# A nanobody interface on the sulfurtransferase subunit TusB

A phenylalanine ends the chain of Kushneria TusB shown here, just beyond a β-strand that lies beside a partly hydrophobic helix. This surface is the target of a nanobody (VHH). All structures and binding effects below are predictions and may be mistaken.

Target sequence: MMADTIQLPAISSGATLHLLNRATHAHGTWEEMMRALGEQDPVLLIEDGVTSLIRPPKALMALGERLYVLEEDLQARGVTSLLFEIGAQRIDMQGFVLLTERCERIISWF

Starting nanobody: QVQLQESGGGLVQAGGSLRLSCAASGTDFSRDFFGWYRQAPGKERELVASILSSRYIGYADSVKGRFTISRDNAKNTVYLQMNSLKPEDTAVYYCAVLQIVSHRSEGRGRYWGQGTQVTVSS

Backbone model:
């Protein structure tokens, strides 16, 4: 298949991947994450964090293409039928691996 | 601190099977990202298979259906079952771990094992 289902924007070689595994409406840890983000750091929503896309905070939406969401976790929680135009990129496990390869470290915010 | 020890490599005929093992210490085995990589002579190292918490598993297209990654949390060991081996699978195979830590933890990073040679003869 020639089509690349995952198209990552340019990520600097010093970036930190931030994992958010709690919904933004359920805990304030994401606000700490937002204050710690480097300018080019990607954010990936996993586990319960994907439910943040139901009512996403404006600060999270402002990340645009730096915001990723793991498709497997969306499917597991029945969120895949919701349409949101926030610039977030849906990725599968291959996309997750690619993100980890392009970042120097991974930090989870739970 | 973090130590990864690969084993299970060797010489095998095409169509055969091998099982690689990666014993890990000094990591939070339940939350860390583990991967198997390989590097053939004259080629760049490539990701073969990855596993996070047994739930998130990925494979390179070239090995899908033939290789299976798994983990045994009781033994702190990650496995790569390689079936239907081809000469093109000949490479040094490396286990790697990428520590996923809370935002206030120290000692995070990516660590590599020493590698184990897999040679597939025709």
């Amino acid at each position: 298949m020639m089509a690349d289902t995952i198209q990552l924007p340019a990520i600097s070689s010093g970036a930190t991947l931030h994992l958010l595994n709690r919904a933004t409406h359920a805990h304030g840890t994401w606000e700490e994450m937002m204050r710690a983000l480097g300018e080019q750091d990607p954010v990936l929503l996993i586990e319960d964090g994907v439910t943040s896309l139901i009512r996403p905070p404006k600060a999270l939406m402002a990340l645009g293409e730096r915001l990723y969401v793991l498709e497997e976790d969306l499917q597991a929680r029945g969120v895949t039928s919701l349409l949101f135009e926030i610039g977030a990129q849906r990725i599968d496990m291959q996309g997750f691996v690619l993100l980890t390869e392009r970042c120097e470290r991974i930090i989870s915010w739970f | 601190q973090v130590q990864l020890q690969e084993s299970g490599g060797g010489l095998v005929q095409a169509g055969g099977s091998l099982r690689l093992s990666c014993a890990a210490s000094g990591t939070d085995f339940s939350r860390d990202f583990f991967g198997w990589y390989r590097q053939a002579p004259g080629k760049e190292r490539e990701l073969v298979a990855s596993i996070l918490s047994s739930r998130y598993i990925g494979y390179a297209d070239s090995v899908k259906g033939r290789f299976t990654i798994s983990r045994d949390n009781a033994k702190n060991t990650v496995y790569l079952q390689m079936n239907s081996l081809k000469p093109e699978d000949t490479a040094v195979y490396y286990c790697a771990v990428l520590q996923i830590v809370s935002h206030r933890s120290e000692g995070r990073g990516r660590y590599w094992g020493q590698g184990t040679q897999v040679t597939v003869s025709s």

Numbering is sequential along each chain, not by an antibody scheme. Every swap is made in the nanobody and judged against the working design, the best so far.

## CDR2 and CDR3 at the helix and strand

I57P/Y59H is likely to be detrimental to binding, relative to the starting design. In CDR2, I57 only grazes target M93 and Y59 target Q94, yet the mutant yields no reliable model of the complex. Proline may distort the backbone, but the swaps are not separated.

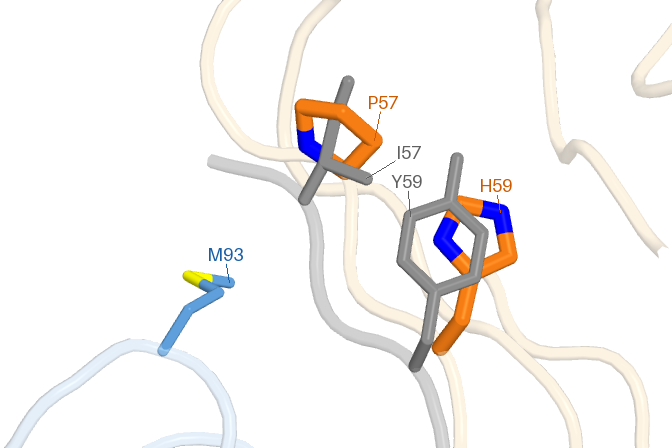
I57P/Y59H near target M93, with old side chains gray, new ones orange and target residues blue. Here and below, any dashes link polar atoms that lie close in one sampled model; the description keeps to bonds found in a majority of the models.

In the I100V/V101A mutant, the predicted interaction is strengthened. CDR3 position 100 trades target L19 for S108 while staying against I106. A101 keeps the backbone hydrogen bonding to target S108, extends it to I106 and packs against I107, although nanobody H103 loses its backbone bond to S108. Together, the smaller side chains may let CDR3 pair more closely with the strand. Both enter the working design.

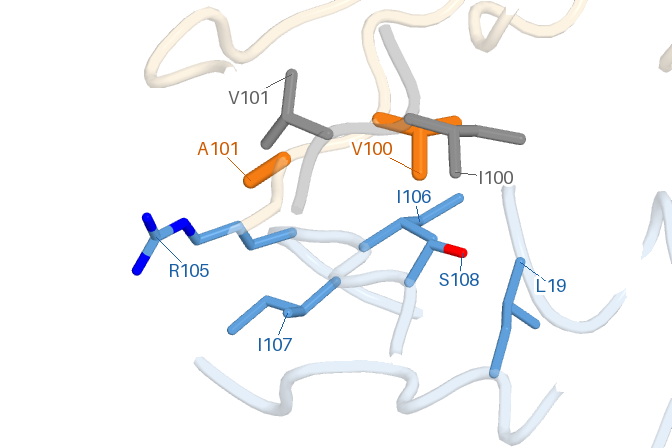
I100V/V101A with target L19 and R105 to S108.

The R110D mutant is predicted to be a far worse binder than the working design. CDR3 R110 lies at the fringe of target T100 and E101; with aspartate, no dependable binding mode emerges. A negative charge near that glutamate is plausibly repelled.

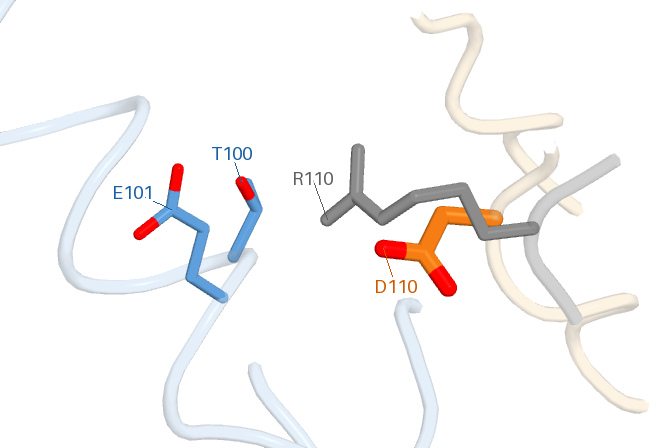
R110D with target T100 and E101.

With V100A/A101S in place, the target is expected to be engaged less well. A100 hardly reaches target I106 and S108, which valine packs against. S101 keeps backbone bonding to I106 but loses S108 and the packing on I107. Reduced hydrophobic contact is a likely cause, though either swap could be responsible.

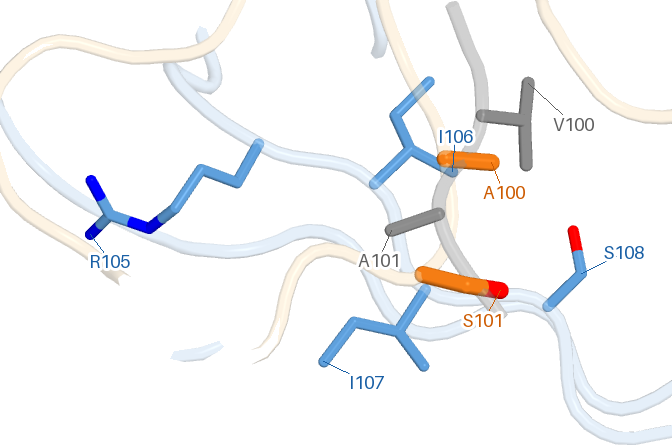
V100A/A101S with target R105 to S108.

## The far end of CDR2

For Y59K, the computed binding verdict is steady. Lysine, like tyrosine, only brushes target Q94, suggesting that this side chain contributes little. The working design keeps Y59.

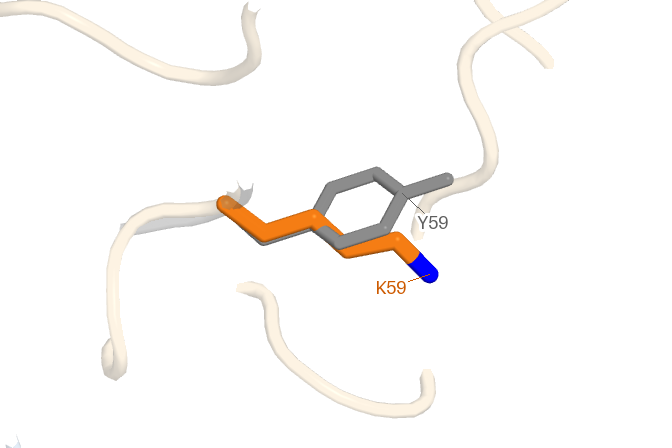
Y59K, with the old binder overlaid on the new pose and no target residue near enough to draw.

With Y59S, predicted binding stays about where it is. S59 gains a hydrogen bond involving backbone with target Q94, and nanobody D61 also bonds to Q94, but nanobody V100 slips off target S108. The swap is not kept. Tolerance at 59 points tentatively to proline as the problem in I57P/Y59H.

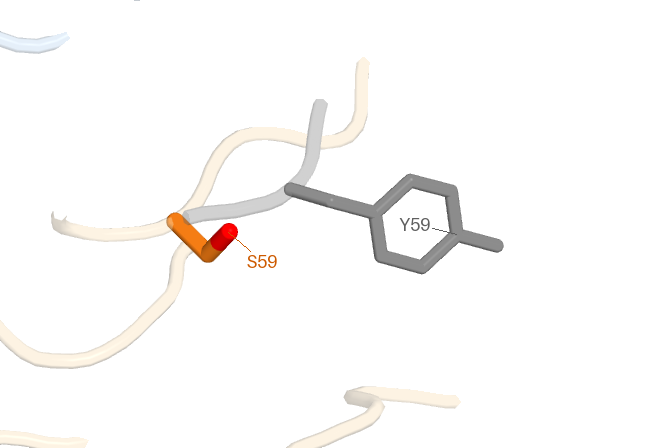
Y59S, with no target residue near enough to draw.

## CDR3 and CDR1 across the site

A101Y is likely to impair binding. Tyrosine retains alanine's backbone bonds to target I106 and S108 and its packing on I107, and adds contact with R105. These contacts do not explain the decline, though the ring may be awkward to accommodate beside the strand.

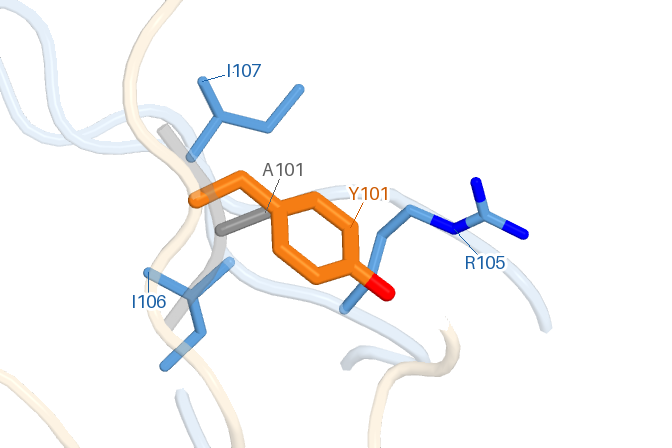
A101Y with target R105, I106 and I107.

In the S102Y/R110N mutant, the modelled interaction is greatly weakened. Beforehand, CDR3 S102 rests against target F110 and nanobody R110 skirts target T100 and E101; afterwards, the complex cannot be modelled with confidence. Added bulk or the lost positive charge could be at fault.

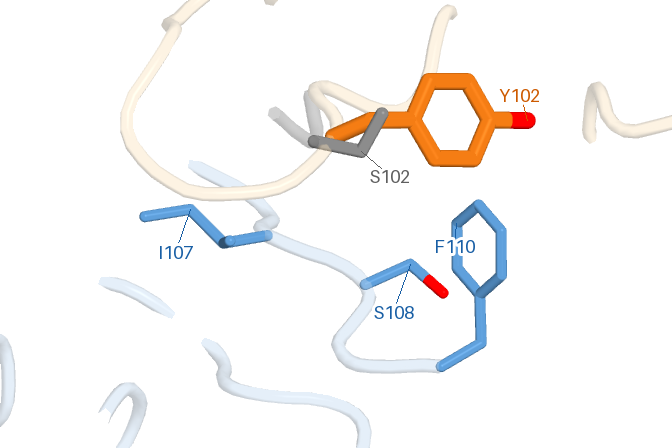
S102Y with target I107, S108 and F110.

The F33S mutant is predicted to bind about as well as the working design. CDR1 F33 packs against target F96 and T100, whereas serine makes no lasting contact. Nanobody Y56 gains packing on target I46 and a hydrogen bond to E47, which may compensate. F33 stays.

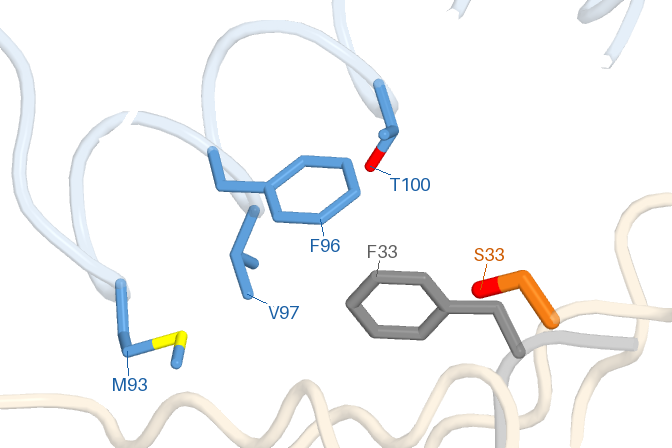
F33S with target M93, F96, V97 and T100.

With A101L in place, the target is expected to be engaged about equally well. Packing on target I107 is lost, but the backbone bonds to I106 and S108 persist. Nanobody H103 gains a hydrogen bond to target E32, while nanobody V100 leaves S108. Position 101 thus appears to act mainly through its backbone and to tolerate some bulk. Alanine is retained.

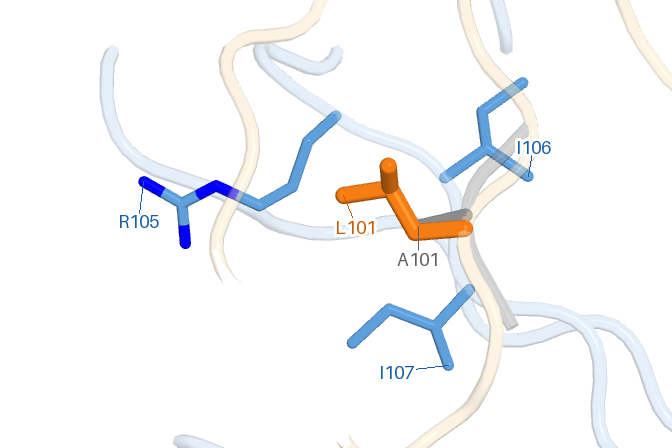
A101L with target R105, I106 and I107.

For R31F, the computed verdict is worsened binding. CDR1 R31 lies against target F110, but phenylalanine loses that contact and only skims S108. Arginine's long, flexible side chain may reach the terminal ring more readily, and its charge would suit an aromatic face.

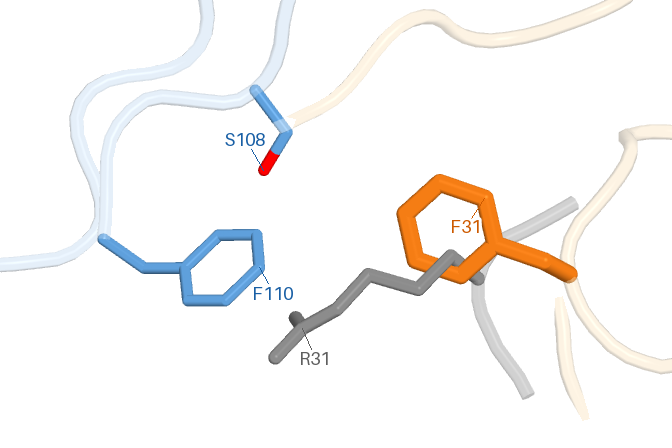
R31F with target S108 and F110.

## CDR2 and CDR1 on the hydrophobic face

With G58Y, predicted binding gets much better. Glycine in CDR2 scarcely meets target M93, whereas tyrosine packs against M93, Q94 and V97 on the helix. Nanobody Y56 also gains contact with target I46. The ring probably covers nonpolar surface that glycine leaves bare, and Y58 joins the working design.

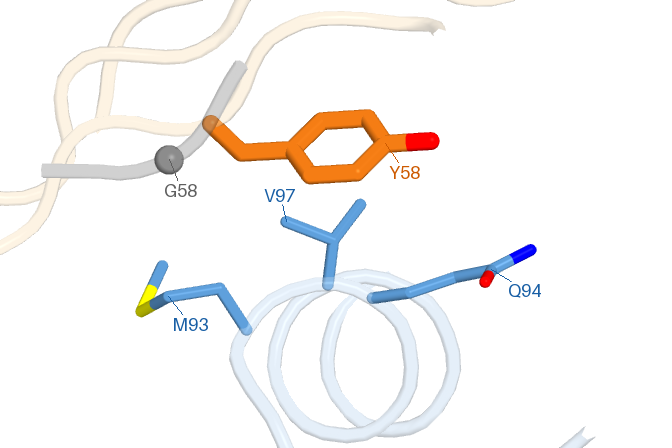
G58Y with target M93, Q94 and V97.

L52Y is likely to benefit binding. CDR2 L52 packs against target M93 and F96; tyrosine keeps F96 and exchanges M93 for L19 on a strand. Nanobody F33 leaves L19, Y56 leaves target I46, and the salt bridge from nanobody R55 to target D73 is lost. A better fit for the larger ring presumably outweighs these losses. Y52 is carried forward.

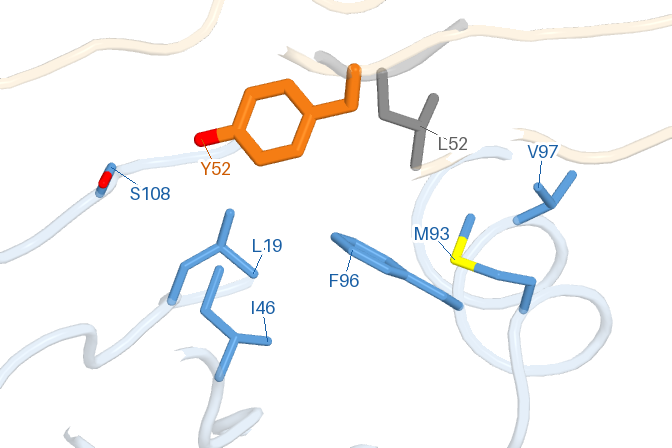
L52Y with target L19, I46, M93, F96, V97 and S108.

In the F33L mutant, the predicted interaction is weakened. Leucine keeps the contact with target T100 but loses F96, while nanobody Y56 regains target I46. Lost aromatic packing is an incomplete explanation, because serine was tolerated here. That mutant preceded Y52 and Y58, so the position's needs may have changed.

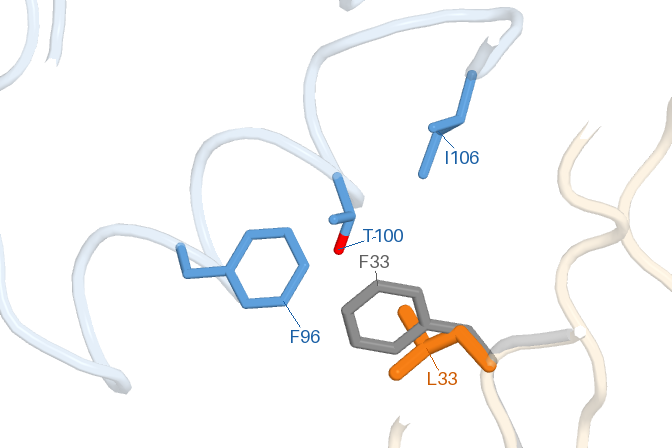
F33L with target F96, T100 and I106.

## CDR3 at the helix end and strand

The R110K mutant is predicted to be about as good a binder as the working design. Here arginine hydrogen-bonds to the backbone of target T100. Lysine only brushes target E101, and framework Y37 of the nanobody loses its packing on that glutamate. Taken with the aspartate and asparagine mutants, this suggests that positive charge matters more than the particular bond. Arginine remains.

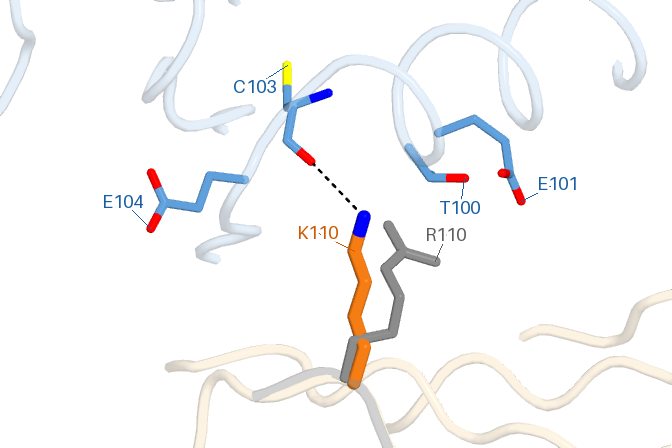
R110K with target T100, E101, C103 and E104.

With V100P/A101V in place, the target is expected to be engaged far less well. P100 keeps target I106 but loses S108, and V101 keeps the backbone bonds but loses I107. Nanobody H103 and R104 both leave target F110, and F33 replaces Y52 against target L19. Proline may bend CDR3 away from the terminal ring, though its effect is not isolated from valine's.

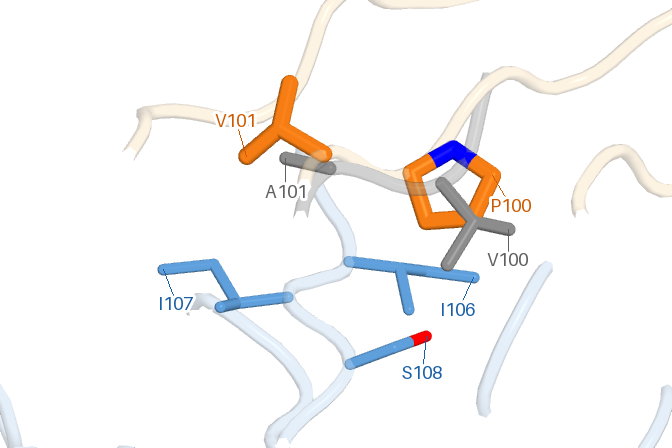
V100P/A101V with target I106, I107 and S108.

## The resulting complex

The best design overall carries L52Y/G58Y/I100V/V101A. It is predicted to bind far better than the starting nanobody, and its interface is modelled with confidence.

Final nanobody: QVQLQESGGGLVQAGGSLRLSCAASGTDFSRDFFGWYRQAPGKERELVASIYSSRYIYYADSVKGRFTISRDNAKNTVYLQMNSLKPEDTAVYYCAVLQVASHRSEGRGRYWGQGTQVTVSS

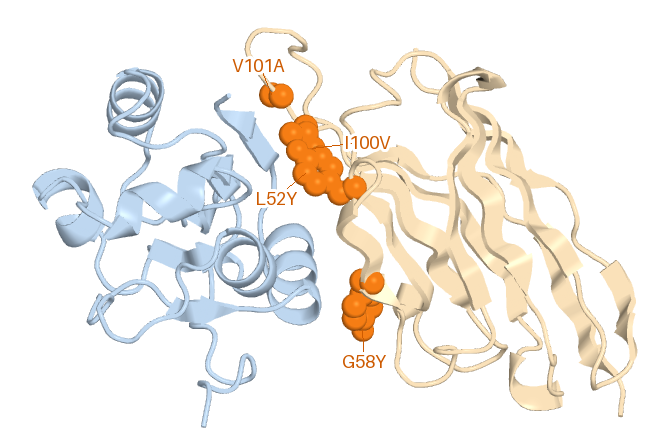
The final complex, with the target pale blue, the nanobody pale orange and side chains that differ from the start as orange spheres.

## What the target asks of a binder

The predictions favor aromatic side chains on the target's hydrophobic face: nanobody Y58 over M93, Q94 and V97, and Y52 against L19 and F96. Nanobody Y56, never varied, packs nearby and hydrogen-bonds to target D73.

Along target I106 to S108, they favor CDR3 backbone pairing, with valine at nanobody position 100 and alanine, or comparably leucine, at 101. They also favor arginine at nanobody position 31 against target F110, and arginine or lysine at nanobody position 110 near target E101. Position 59 appears permissive.

The predictions disfavor aspartate at nanobody position 110, tyrosine at 101, phenylalanine at 31 and, alongside the CDR2 tyrosines, leucine at 33. Proline at 57 or 100, V100A/A101S and S102Y/R110N also warrant caution, although that evidence comes only from paired swaps.